User: The target is an HMA domain-containing protein from a Bacillota bacterium.

Target sequence: MRAPGASCDTGHAITAADPRCGFTTRGVVRMKRQMFLFRDLTCPTCAAKLEASVRKMEGVRSASVSFATGALTVEYDEAVVSPEQIAQVVRALNLSVASVIDRPQG

Starting nanobody, numbered sequentially: QVQLQESGGGLVQAGDSLRLSCAASGRTVSSLAMGWFRQAPGKEREFVAASSRGTYYADSVKGRFTISRNNAKNTVYLQMNSLKPEDTAVYYCVADDVFFDGGNPPEQMYDYWGQGTQVTVSS

Folding the sequences together gives this model.
């Protein structure tokens, strides 16, 4: 569904590198950063697999798991990859999510 | 290193059965999560079946397809019954070192892939 505010009203042509438009190039304006906090992240092999699997997804810029925080932090292009794809890996590894925290792009 | 070789594909009629085989080398199949994906022409690859901590099937094949193992032959099978034209695809054997417990793992969870075998189901 196209957003009405996605059109540029300043006379600029929509380009792949123009951050002022609601339509964006891959990875610039639509980059989303999320932290998945797990209830019990105790399996190092599962953590490594989660990290590696998410990193392989097209559109994922970075993914890291921290035992210190018990969380996966991921930065991805939401036009290419959906949070449901990430959630599929989490469920496949039988990990329990306590919360998902959206981090605004800074 | 794990290598996977599929066989058993071919042309069949709707309603027929076909068994795909996947011979593994480099590791025993008992130490691997094993599975099958398929890709129809012009479509994205989709999950078909997996044998890991449990056995998992895509909704579109439940009741018709069965994944199984023969450890002595180091081989995994996909028994496909009641085939439909919609089952026409290249079928890929997949494997991974990490066992999982989910029912629909994405393709990115599998490190090892075969070359694929064509299954064509004519009406």
């Amino acid at each position: 569904m196209r957003a009405p505010g996605a059109s540029c009203d300043t006379g600029h042509a929509i380009t792949a590198a123009d951050p002022r438009c609601g339509f964006t190039t891959r990875g610039v304006v639509r980059m989303k950063r999320q932290m998945f906090l797990f209830r019990d992240l105790t399996c190092p092999t599962c953590a490594a697999k989660l990290e590696a699997s998410v990193r392989k997804m097209e559109g994922v810029r970075s993914a890291s798991v921290s035992f210190a925080t018990g969380a996966l932090t991921v930065e991805y292009d939401e036009a290419v990859v959906s949070p449901e794809q990430i959630a599929q890996v989490v469920r496949a590894l039988n990990l329990s999510v306590a919360s998902v925290i959206d981090r605004p792009q800074g | 290193q794990v290598q996977l070789q599929e066989s058993g594909g071919g042309l069949v009629q709707a309603g027929d059965s076909l068994r795909l085989s996947c011979a593994a080398s480099g590791r025993t199949v008992s130490s691997l999560a094993m599975g099958w994906f398929r890709q129809a022409p012009g479509k994205e690859r989709e999950f078909v079946a997996a044998s890991s901590r449990g056995t998992y099937y895509a909704d579109s094949v439940k009741g018709r397809f069965t994944i199984s193992r023969n450890n002595a032959k180091n081989t995994v099978y996909l028994q496909m019954n009641s085939l439909k034209p919609e089952d026409t695809a290249v079928y890929y054997c997949v494997a991974d070192d990490v066992f999982f417990d989910g029912g629909n793992p994405p393709e990115q969870m599998y490190d090892y892939w075969g070359q694929g075998t064509q299954v064509t189901v004519s009406s």

Model: All structures and binding effects here are model predictions, not experimental findings.

User: What does D101H do in the binder's CDR3? D101 makes a backbone-to-backbone hydrogen bond with target A92.

Model: Predicted affinity is essentially unchanged, so the starting design remains the current lead. H101 keeps that bond, which presumably needs no particular side chain, and adds contact with target N94.

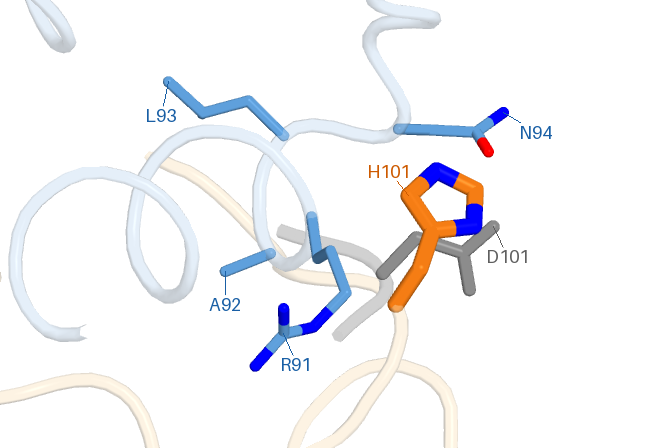
D101H near target A92 and N94, with the old side chain gray, the new one orange and target residues blue. Dashes in these pictures mark polar contacts in a single prediction; the description keeps to bonds found in a majority of the models.

User: What about P105A with D111G? Binder P105 grazes target A92, while D111 forms salt bridges with target K49 and K56.

Model: This mutant ranks lower. A105 still grazes A92, but G111 only brushes the lysines. Losing the charge pairing is the likely cost, though neither substitution is tested alone.

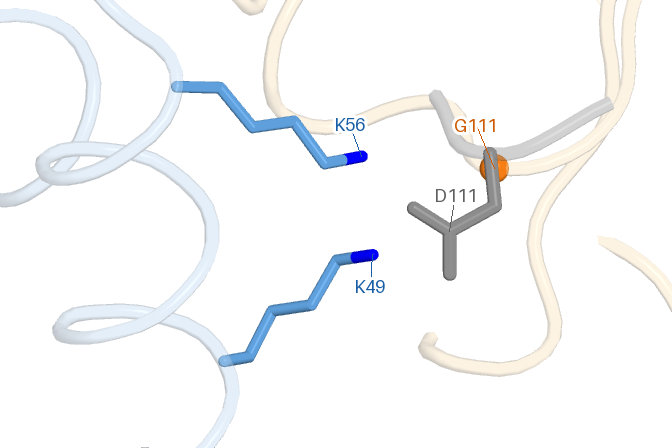
D111G with target K49 and K56.

User: Next come D96N and M109L. Binder D96 pairs with target K49; M109 hydrogen-bonds to K49 through its backbone and packs against target V89, A92 and L93.

Model: The predicted effect is strongly negative, and no reliable pose emerges. Asparagine lacks the charge and leucine branches where methionine is flexible, so either could be responsible.

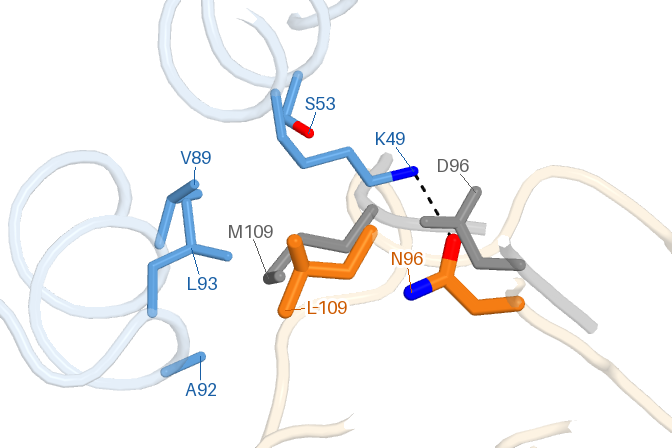
D96N and M109L with target K49, V89, A92 and L93.

User: And Y57I with D101A? Binder Y57, in CDR2, has no lasting target contact, and D101 has its backbone bond to target A92.

Model: The ranking hardly moves. I57 makes no lasting contact either, and A101 preserves the bond, again suggesting that the backbone is what counts here.

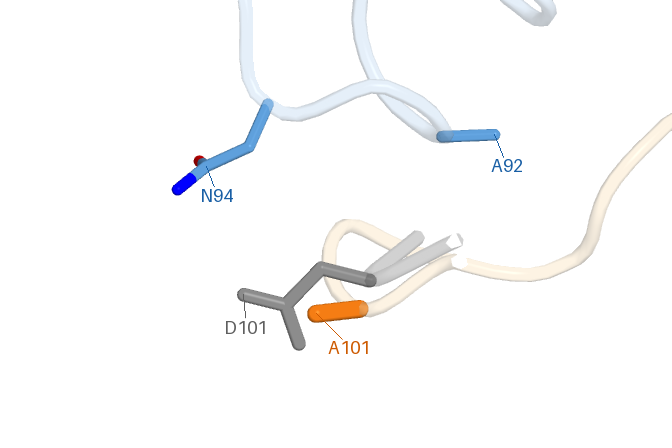
D101A with target A92 and N94.

User: Binder P106 rests against target Q88 and V89. How does P106A fare?

Model: Predicted affinity decreases sharply, and the binder cannot be placed with confidence. Proline's ring probably both fits this helix surface and holds CDR3 in shape.

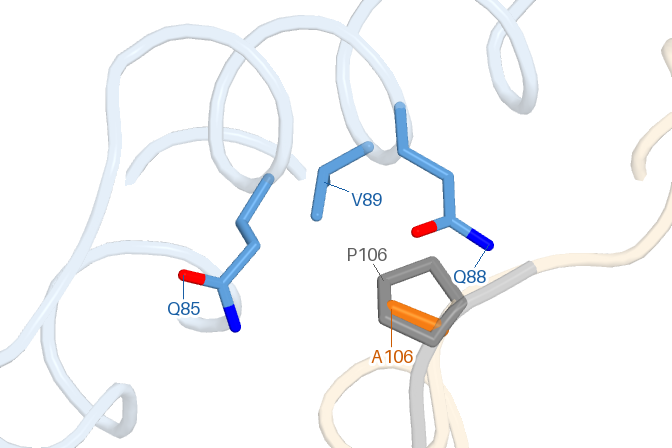
P106A with target Q85, Q88 and V89.

User: What if P106G replaces that same ring?

Model: It also ranks far lower, without a dependable pose. Glycine offers no side chain and more flexibility, consistent with a need for proline's packing, rigidity or both.

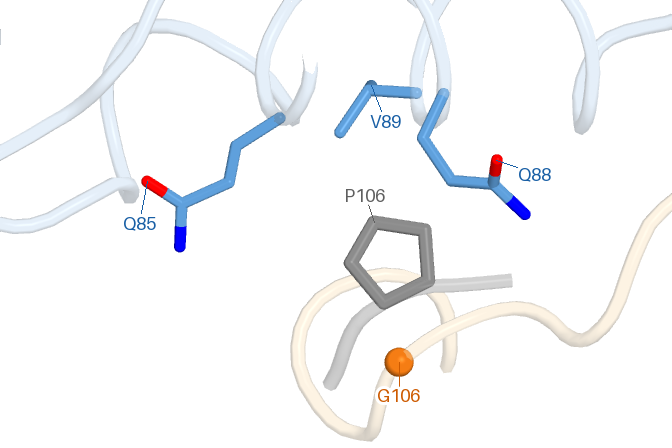
P106G with target Q85, Q88 and V89.

User: Consider Y110W with D111A. Binder Y110 skims target K56, and D111 bridges K49 and K56.

Model: There is a large drop in predicted affinity. W110 still skims K56, while A111 merely brushes K49. The missing salt bridges plausibly matter, although tryptophan's bulk may contribute.

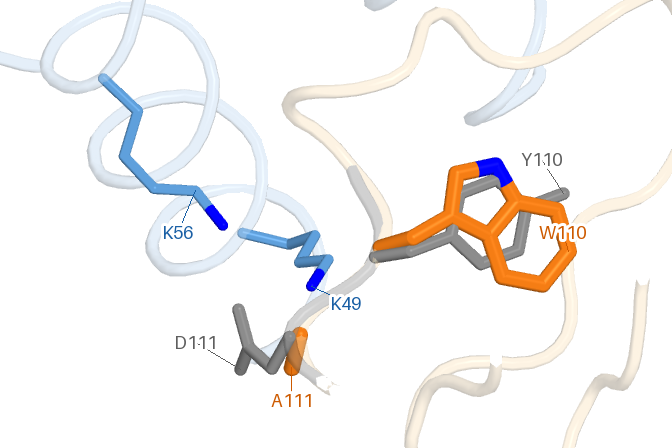
Y110W and D111A with target K49 and K56.

User: How about F99H with N104P? Binder F99 has no stable target contact, and N104 lightly touches target Q88.

Model: The predicted effect is positive, and this mutant becomes the current lead. H99 has no stable contact either, but P104's backbone accepts a hydrogen bond from Q88. Proline may steady the loop, though the gain belongs to the pair.

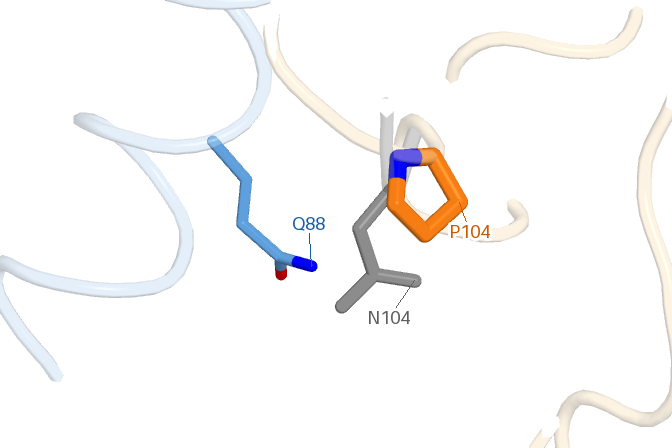
N104P with target Q88.

User: On that lead, what do G103M and D111Y do? Binder G103 grazes target A92, and D111 pairs with both lysines.

Model: The mutant ranks far lower and yields no trustworthy pose. Tyrosine removes the negative charge, while methionine may crowd the loop.

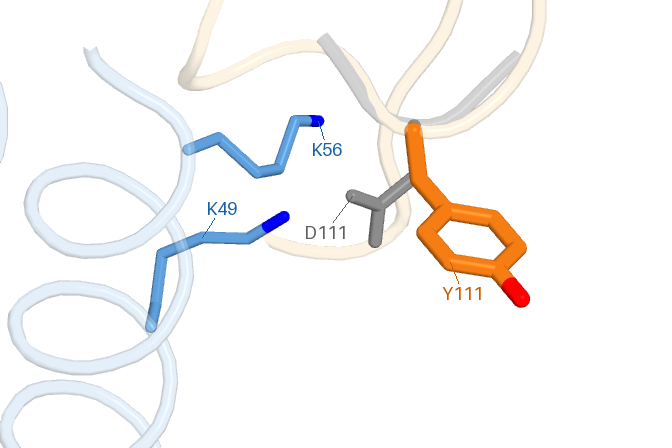
D111Y with target K49 and K56.

User: And D101Y with D111M? Binder D101 now hydrogen-bonds to target N94, and D111 retains its salt bridges.

Model: Predicted affinity decreases steeply, leaving the pose uncertain. Position 101 tolerates other residues in the starting design, so suspicion falls on D111M, although tyrosine could also disturb the N94 bond.

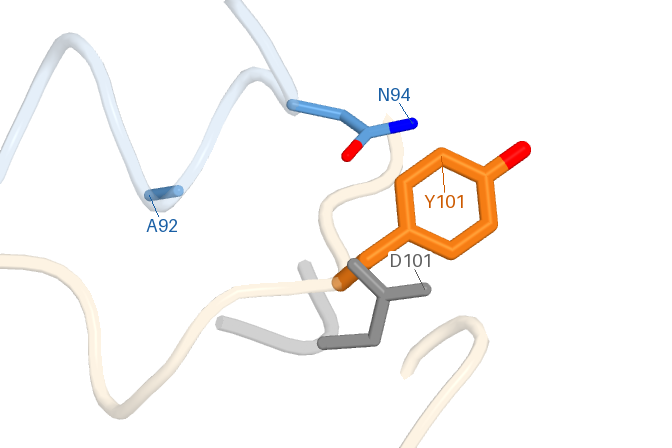
D101Y with target A92 and N94.

User: Next are V98G and Q108R. Binder V98 leans on target K49; Q108 lies against target S53, K56 and M57, with a backbone hydrogen bond to K56.

Model: The predicted effect is heavily negative, with no convincing pose. Glycine gives up valine's packing, and arginine may be repelled by K56; their shares cannot be separated.

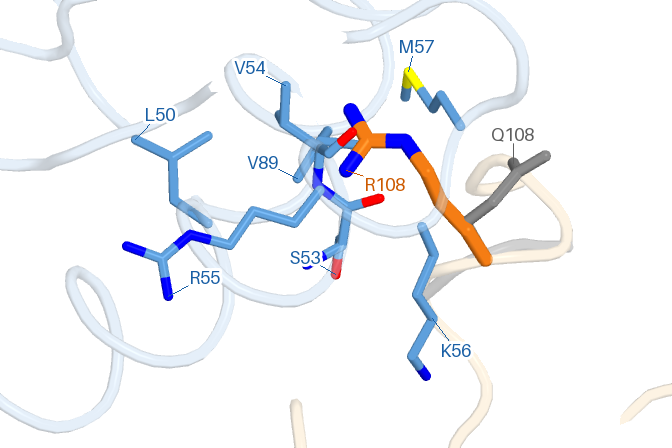
Q108R laid onto the earlier design's pose, with target S53, K56 and M57.

User: What happens with D101N and G102W? Binder D101 bonds to target N94, and G102 just reaches target R91.

Model: This pair ranks much lower. W102 packs against R91 and N94 and hydrogen-bonds to N94, but N101 only grazes A92, and P104 loses its bond to Q88. The large ring may shift the loop, costing more than it adds.

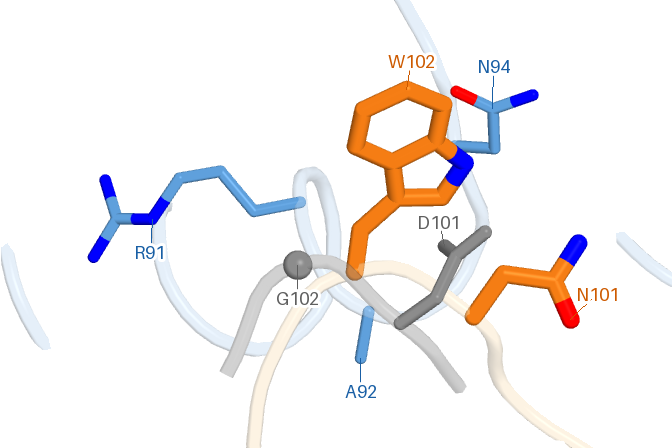
D101N and G102W with target R91, A92 and N94.

User: What of S31E in CDR1 with G54K in CDR2? Neither binder residue has a persistent target contact.

Model: Predicted affinity increases, and both substitutions join the current lead. Neither new residue makes a persistent contact, so the contacts do not explain the gain.

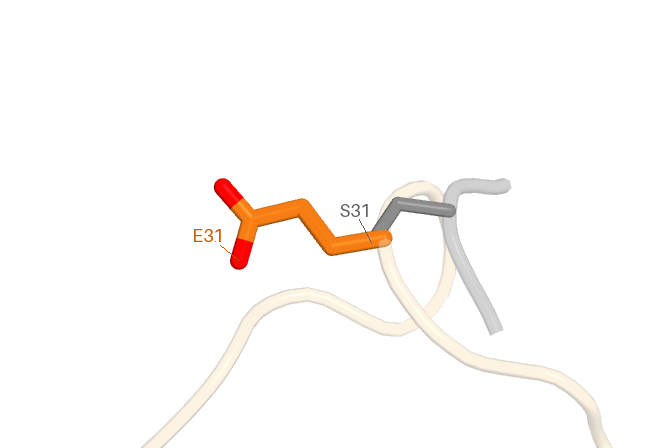
S31E, with no target residue close enough to draw.

User: How do Q108Y and Y110Q compare? Binder Q108 contacts target S53, K56 and M57, while Y110 skims K56.

Model: They rank far below the current lead. Y108 packs against S53, M57 and V89 without the K56 bond, and Q110 loses steady contact. Binder M109 gains packing on V89 and A92, but F100 and P105 lose A92, and P106 loses V89. Tyrosine may be reseating the loop.

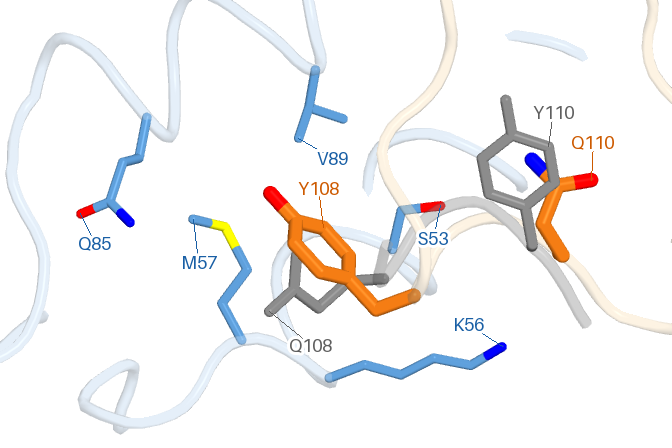
Q108Y and Y110Q with target S53, K56, M57 and V89.

User: And M109F alone? In this lead, binder M109 packs against target K49 and L93, its backbone bonded to K49.

Model: The predicted effect is positive, making this the current lead. F109 keeps the same contacts. Its flat ring may fit better against L93 and the hydrocarbon stem of K49.

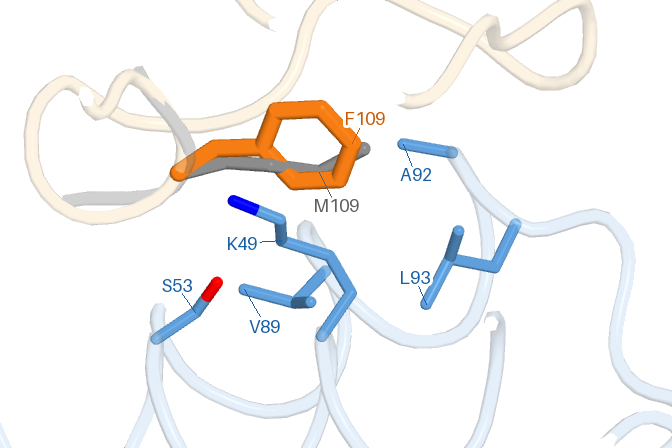
M109F with target K49, A92 and L93.

User: Binder F100 sits against target A92. What does F100Y change?

Model: It ranks about level, so F100 stays. Y100 also packs against A92, suggesting that the ring does the work and the hydroxyl adds little.

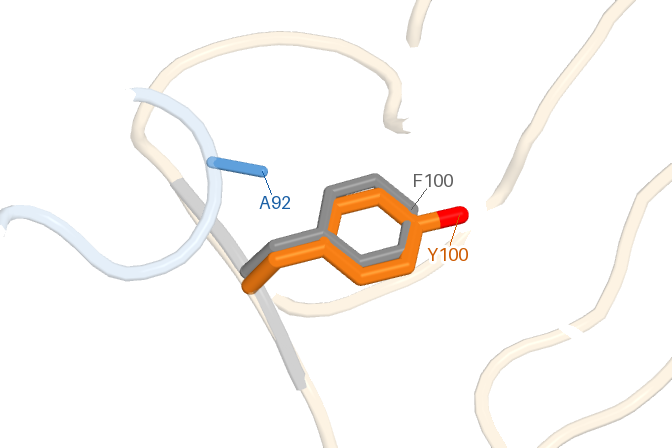
F100Y with target A92.

User: What about D96E with P104S? Binder D96 pairs with target K49, and P104's backbone bonds to target Q88.

Model: Predicted affinity holds steady, and the current lead stands. E96 keeps the salt bridge and also packs against K49, while S104 keeps the backbone bond. Charge at 96 and backbone placement at 104 seem to matter more than the exact residues.

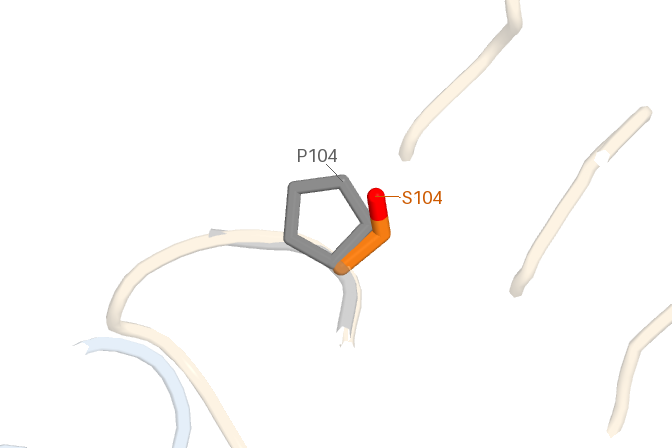
P104S, with no target residue close enough to draw.

User: Which design is best overall, and what does this target want?

Model: The design carrying S31E, G54K, F99H, N104P and M109F ranks far above the start, with a confidently predicted interface.

Final sequence: QVQLQESGGGLVQAGDSLRLSCAASGRTVSELAMGWFRQAPGKEREFVAASSRKTYYADSVKGRFTISRNNAKNTVYLQMNSLKPEDTAVYYCVADDVHFDGGPPPEQFYDYWGQGTQVTVSS

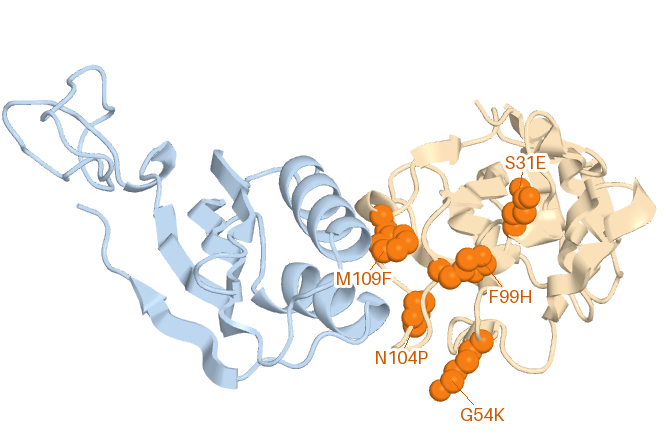
The final complex, target pale blue and binder pale orange, with side chains that differ from the start as orange spheres.

The predictions favor a CDR3 that combines negative charge with close packing against the target's helices. They support an acid at binder 96 for target K49, and aspartate at 111 for K49 and K56. Every mutant lacking either charge ranks lower, though each carries a second substitution.

For packing, they favor proline at binder 106 against target Q88 and V89, phenylalanine at 109 against K49 and L93, and an aromatic ring at 100 against A92. Binder V98, P105 and Q108 complete this surface. Backbone bonds from binder 101 and 102 to target A92, and from 104 to Q88, also hold the loop, with some side-chain freedom at 101 and 104.

The clearest thing to avoid is alanine or glycine at binder 106. Neutralizing either acid, adding bulk at 102 or 103, and placing arginine or tyrosine at 108 also look unfavorable, on the evidence of paired substitutions.